The site considered here, on a hemolysin-type calcium-binding repeat-containing protein from Sphingobium, poses a problem of mixed chemistry. It is built mostly from β-strands, on which aromatic and aliphatic side chains lie among polar and charged ones. A binder has to cover the nonpolar surface while compensating any polar groups that it takes away from water.

The target sequence is: MAVIKGTPGNGNTADDLTGTDASDQIAGGDGNDRIRGGLGDDFISGGAGDDGITGNQGDDLLFGGDGNDDLNGGADYDTAQYRGALSDYTIYLNDRGEVIIIDSVGGRDGRDTLKNIEALKFWENGAYKTYAIADILP

The starting design, a 70-residue minibinder, is: DEDEKAAIDIRFEMWFMLFSGDAEKLPNGKKAAAALKKFLDDNPKATAKEYRDFFKKAFGLDFDKVFGLD

In silico complex, binder last:
Amino acid sequence: MAVIKGTPGNGNTADDLTGTDASDQIAGGDGNDRIRGGLGDDFISGGAGDDGITGNQGDDLLFGGDGNDDLNGGADYDTAQYRGALSDYTIYLNDRGEVIIIDSVGGRDGRDTLKNIEALKFWENGAYKTYAIADILP
Amino acid sequence: DEDEKAAIDIRFEMWFMLFSGDAEKLPNGKKAAAALKKFLDDNPKATAKEYRDFFKKAFGLDFDKVFGLD
């Protein structure tokens, strides 16, 4: 397990971060970052900015953070985490079959594009709740 | 090892709860979140049981219920 952090931040510094073959904790921080988890079950936060996150192999937990993020879970079973309740979001498939999720609360999770994500994790009534995307979308 | 994996998973769930600001939404949340952050910083190799016990001590809540694991 590695803990990997982007450039410490007094600015919008874009980082390019790659995990190891083990389960890793990766935080991009501020800026529009590109993050790859690698092998293993990874825990990835984009932070602020418009981030590109790829979990690759393993069961990954991805948190886009602020801004408009592009999340690709990759192989196996991947979860994207969000700060509000399911009812706060508009969720639909675009013409390319990618999941679009839009936060109705301004300045929070923004508008993300999800690919190869199987579950969404929300904060509802003092606890996290996880939904299979297949149960949400037609 | 299952115990080591469980400890890693719990640590990361707690880290995300702190990072997202969700810990402050719980009862006594600001004080408990600060204590949790210090515990995670001071104890990177704690066991799954130690993490769960600390969560109960700090928040007065069952970790598995808050994280939907029961």

All structures and binding outcomes below are predictions, with no experimental measurements behind them. Each variant is made from the current lead and compared with it. The first lead is the starting design, for which no binding mode can be assigned with confidence.

If binder Asp22 is mutated to Trp and Phe67 to Leu, predicted binding to the target goes down. The first mutation puts a bulky indole in place of a loop carboxylate, and the second removes an aromatic ring from helix 4. Neither design is placed reliably on the target, so contacts cannot explain the decline or apportion it.

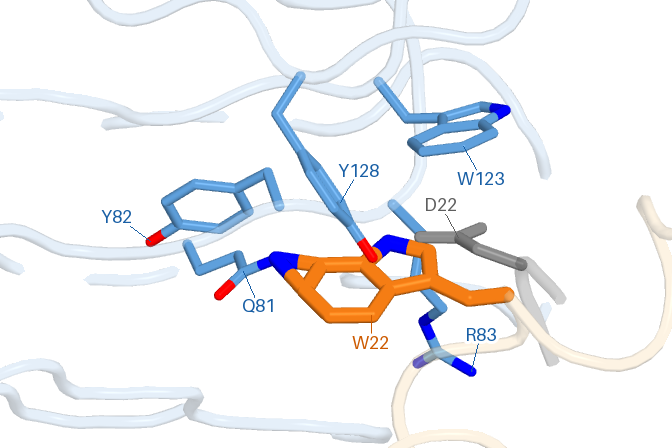
Binder Asp22 to Trp near target Arg83, Trp123 and Tyr128, with the old side chain gray, the new one orange and target residues blue. Only one of the repeated predictions is pictured each time, with dashes for its possible hydrogen bonds; the text counts only contacts that most of the models share.

Carrying Met17 to Phe, the binder is predicted to bind about as before. This helix 1 position stays hydrophobic but trades a flexible thioether for a rigid ring. The binding mode remains uncertain, and the mutation is not kept.

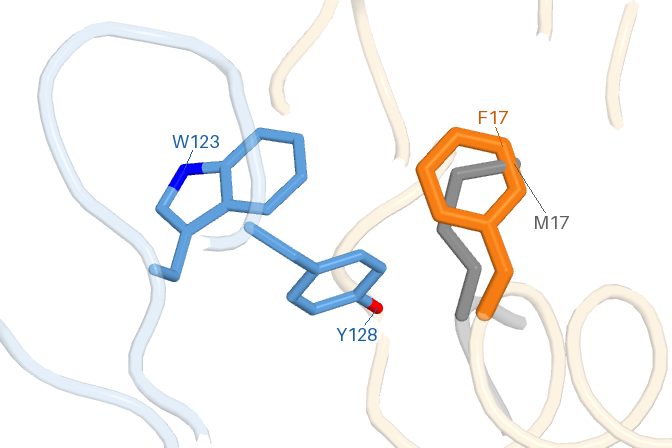
Binder Met17 to Phe, with target Trp123 and Tyr128.

In the Phe67 to Tyr variant, computed recognition of the target is poorer. The binder gains only a hydroxyl on a helix 4 ring, but without a dependable model of either complex, its cost cannot be traced to a contact.

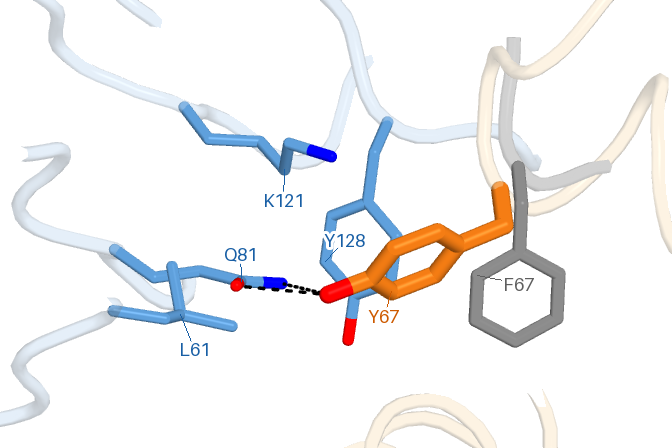
Binder Phe67 to Tyr, with target Leu61, Gln81, Lys121 and Tyr128.

Computationally, the binder carrying Phe12 to Tyr and Val66 to Met compares unfavorably with the current lead. One mutation makes a helix 1 ring more polar, and the other lengthens a helix 4 side chain. The interface is still unresolved, and either change could be responsible.

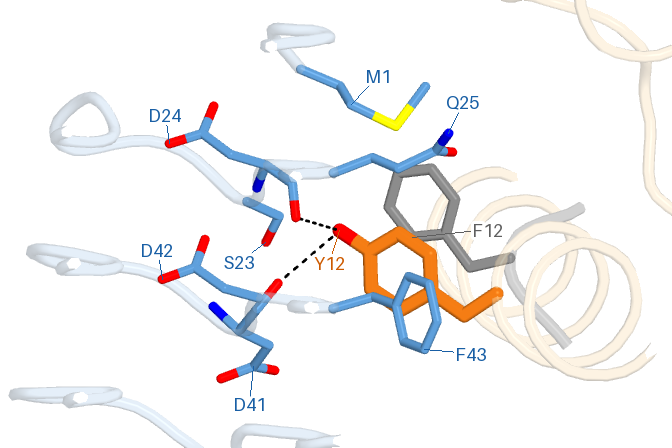
Binder Phe12 to Tyr, with target Met1, Asp24, Gln25 and Phe43.

If binder Phe12 is instead mutated to Arg, binding is expected to be comparable. Exchanging a ring for a cation is a substantial change, but a tie between two designs without a defined binding mode says little about the position. The starting design remains the current lead.

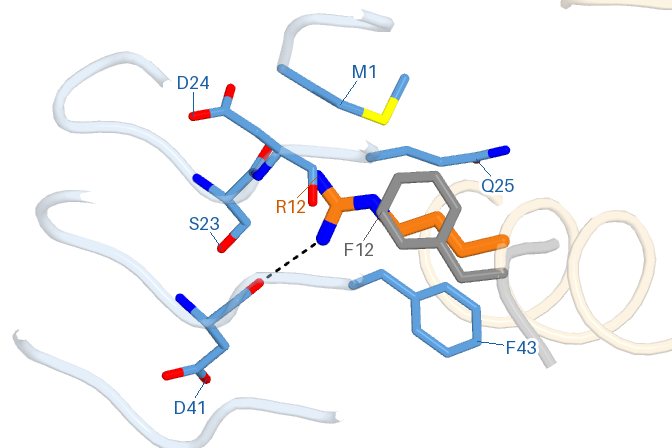
Binder Phe12 to Arg, with target Ser23, Asp24, Asp41 and Phe43.

With Phe16 to Met, the binder is predicted to hold the target far more firmly. The complex is now modelled with confidence, and Met16, on helix 1, lies against the hydrophobic strand residues Phe43, Leu61 and Phe63 of the target. A slender, flexible side chain probably fits among them more easily than a phenyl ring. This variant becomes the current lead.

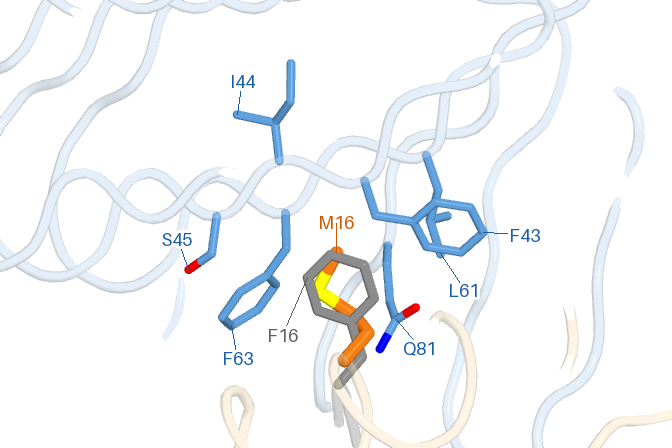
Binder Phe16 to Met, with target Phe43, Leu61 and Phe63.

If binder Ser20 is changed to Leu, predicted binding goes down. Ser20, on helix 1, rests against target Phe63 and Arg83. Leucine keeps both neighbors and reaches Gln81, but binder Phe12 loses its contact with target Asp24. The added bulk may shift the helix, gaining local packing at the expense of fit elsewhere.

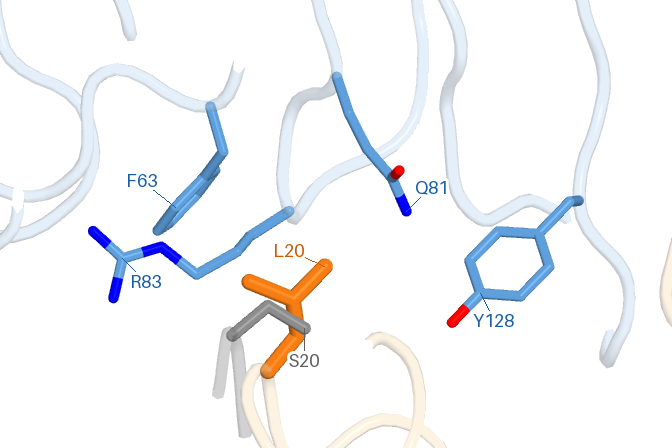
Binder Ser20 to Leu, with target Phe63, Gln81 and Arg83.

Given Met17 to Ile and Lys25 to Trp, the binder is predicted to engage the target far less readily. In the current lead, Met17 touches target Tyr128, while the loop residue Lys25 lies along target Trp123 and hydrogen bonds to the backbone of Arg83. The variant can no longer be positioned reliably. A β-branched residue in helix 1 and a bulky ring in place of the lysine are both plausible causes, which this pair cannot separate.

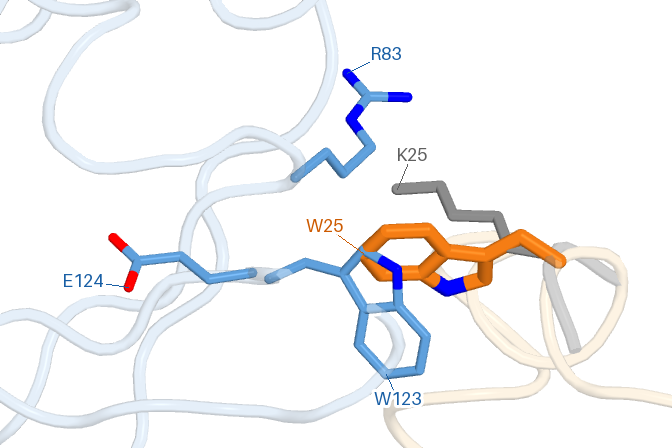
Binder Lys25 to Trp, superimposed on the earlier design's pose, with target Arg83, Trp123 and Glu124.

In the Lys25 to Leu variant, modelled recognition is poorer. The binder's leucine preserves contact with target Trp123 but cannot donate a hydrogen bond to the Arg83 backbone. Lysine thus appears to serve twice, with its methylenes covering the indole and its amine reaching a polar partner.

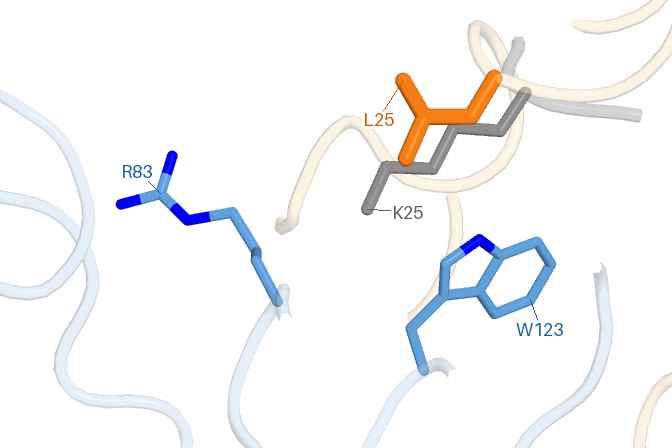
Binder Lys25 to Leu, with target Arg83 and Trp123.

By computation, the binder carrying Asp22 to Gly binds less favorably than the current lead. The loop aspartate sits against target Trp123 and Tyr128 and hydrogen bonds to the latter, whereas glycine only grazes the two. Loss of that bond and packing, perhaps with added loop flexibility, would account for the result.

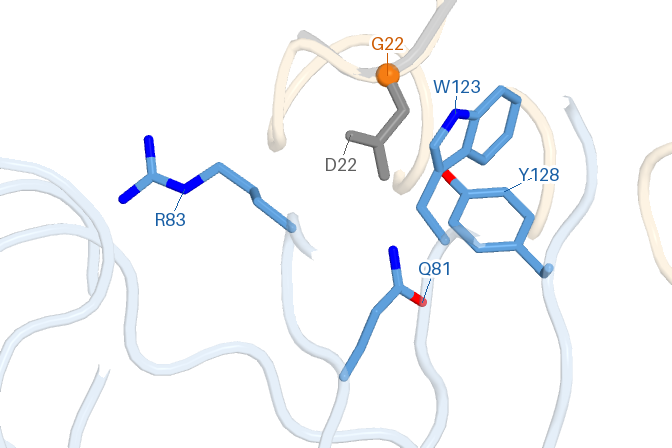
Binder Asp22 to Gly, with target Trp123 and Tyr128.

If binder Phe12 is mutated to Met, binding is expected to be better. Phenylalanine contacts target Met1, Ser23, Asp24, Gln25 and Phe43, and methionine retains all but Ser23. Since no new partner appears, the gain may reflect an easier fit of a flexible chain on this partly polar patch. Met12 joins Met16 in the current lead.

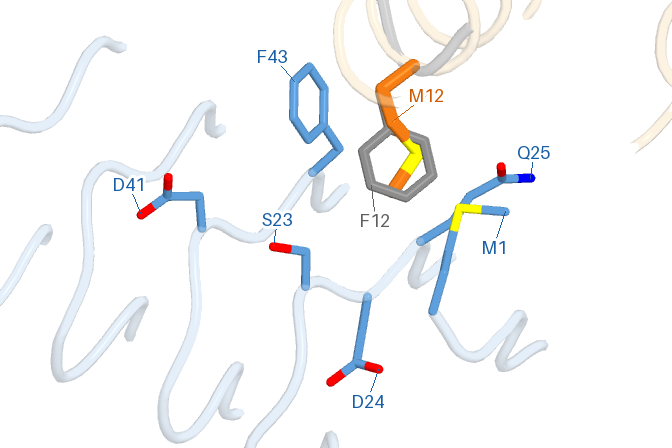
Binder Phe12 to Met, with target Met1, Asp24, Gln25 and Phe43.

With Lys65 to Tyr and Phe67 to Tyr, both in helix 4, the binder is predicted to hold the target less firmly. Position 65 stays peripheral, brushing target Ala127 as lysine and also Asn125 as tyrosine. Position 67 keeps its contact with target Tyr128 and adds Lys121. These contacts do not explain the decline, although Phe67 to Tyr alone is also unfavorable in the starting design.

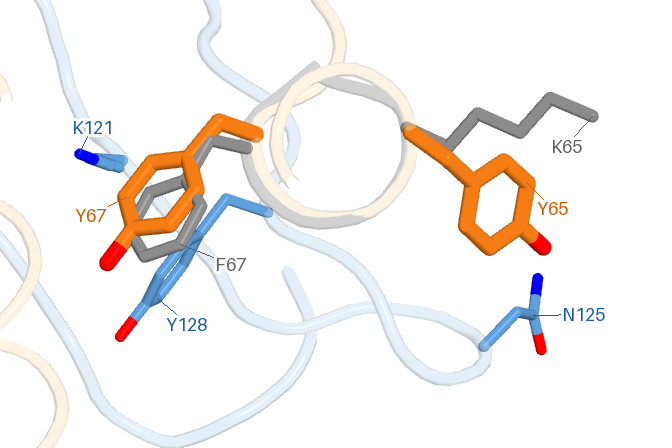
Binder Lys65 to Tyr and Phe67 to Tyr, with target Lys121, Asn125 and Tyr128.

If binder Asp22 is changed to Ile, predicted binding falls sharply, and the complex loses its well-defined arrangement. Although target Trp123 and Tyr128 might seem to invite a hydrophobic neighbor, isoleucine cannot reproduce the aspartate's hydrogen bond to Tyr128. Its β-branch may also strain the loop, which could explain a heavier penalty than that for glycine.

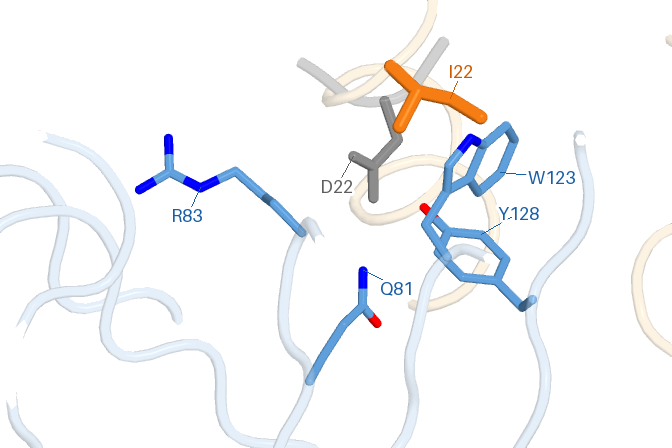
Binder Asp22 to Ile, superimposed on the earlier design's pose, with target Trp123 and Tyr128.

Bearing Asp9 to Lys and Phe19 to Glu, both in helix 1, the binder is predicted to bind far more readily. Position 9 only skims target Phe43, before and after its charge is reversed. Phe19 covers target Ala27, Ser45 and Phe63, whereas Glu19 confines itself to Ser45 and forms a hydrogen bond with it. Giving that serine a polar partner is a plausible source of the gain, but neither mutation is tested alone. Both pass into the current lead.

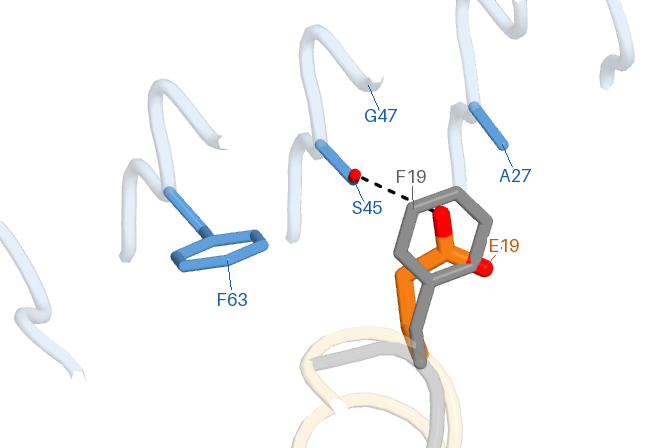
Binder Phe19 to Glu, with target Ala27, Ser45 and Phe63.

In the Met12 to Asn variant, predicted recognition is essentially intact. The binder's shorter amide gives up target Met1 and Asp24, stays against Gln25 and Phe43, and adds a hydrogen bond to Gln25. The polar interaction seems to offset the lost packing, and the current lead keeps Met12.

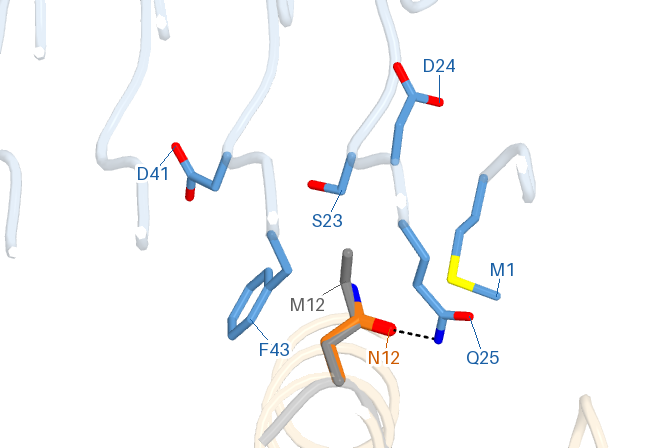
Binder Met12 to Asn, with target Met1, Asp24, Gln25 and Phe43.

Computationally, the binder carrying Met12 to Arg binds less well than the current lead. Arginine contacts target Met1, Ser23 and Phe43, and hydrogen bonds to the Ser23 side chain and the backbones of Ser23 and Asp41, but it leaves Asp24 and Gln25. The new bonds may not repay the lost packing and the cost of desolvating and ordering a long, charged side chain. The earlier tie between arginine and phenylalanine is compatible with this, since methionine outranks both.

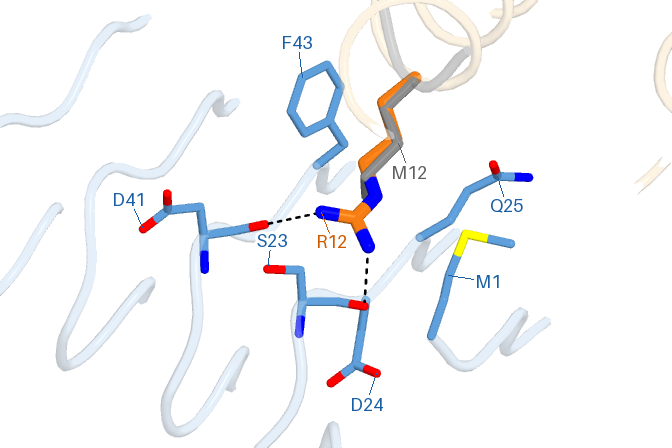
Binder Met12 to Arg, with target Met1, Ser23, Asp41 and Phe43.

If binder Met16 is returned to Phe, binding is expected to be far poorer. Methionine here contacts target Phe43, Ile44, Leu61 and Phe63. The ring touches these as well as Leu62 and Gln81, but binder Met12 loses target Asp24. As with leucine at position 20, extra bulk may keep helix 1 from seating well, so a side chain with more neighbors need not make a better interface.

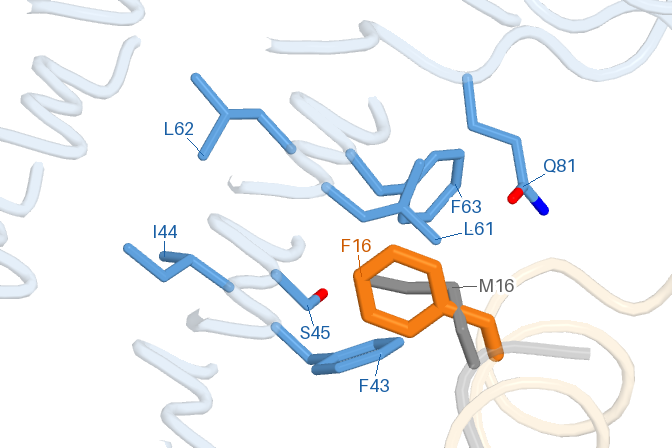
Binder Met16 to Phe, with target Phe43, Ile44, Leu61, Leu62, Phe63 and Gln81.

The best design of the series carries Asp9 to Lys, Phe12 to Met, Phe16 to Met and Phe19 to Glu. Its interface is modelled with confidence, and its predicted binding is far better than that of the starting design.

Its sequence is: DEDEKAAIKIRMEMWMMLESGDAEKLPNGKKAAAALKKFLDDNPKATAKEYRDFFKKAFGLDFDKVFGLD

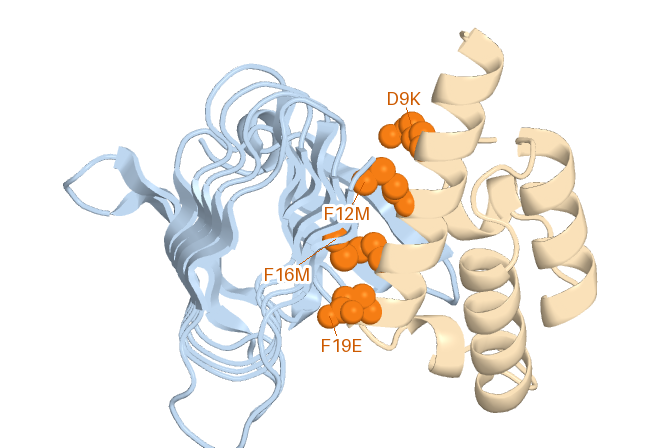
The final complex, with the target pale blue, the binder pale orange and the side chains that differ from the start as orange spheres.

The predictions favor a binder that lays helix 1 across the target's hydrophobic strands without overfilling the interface. The clearest preference is at binder position 16, where flexible methionine suits target Phe43, Leu61 and Phe63 far better than phenylalanine. Binder position 20 favors small serine over leucine, and position 12 accepts methionine or asparagine, with phenylalanine and arginine ranking below methionine. Binder Glu19, hydrogen bonded to target Ser45, is favored together with Lys9. In the final model, binder Trp15 also covers target Gln25, Ala27 and Phe43, and binder Glu13 forms a salt bridge with target Lys121, although neither position is varied.

Around target Trp123 and Tyr128, the predictions favor binder loop residues that both pack and hydrogen bond: Asp22, bonded to target Tyr128, and Lys25, bonded to the backbone of target Arg83. Binder Met17, Leu26, Val66 and Phe67 supply nonpolar contact with the two rings, and Val66 shares a backbone hydrogen bond with target Tyr128. Every variant that replaces Phe67 ranks lower, though most carry a second mutation. The main changes to avoid, on this computed evidence, are added bulk at binder positions 16 and 20 and loss of the hydrogen-bonding side chains at 22 and 25.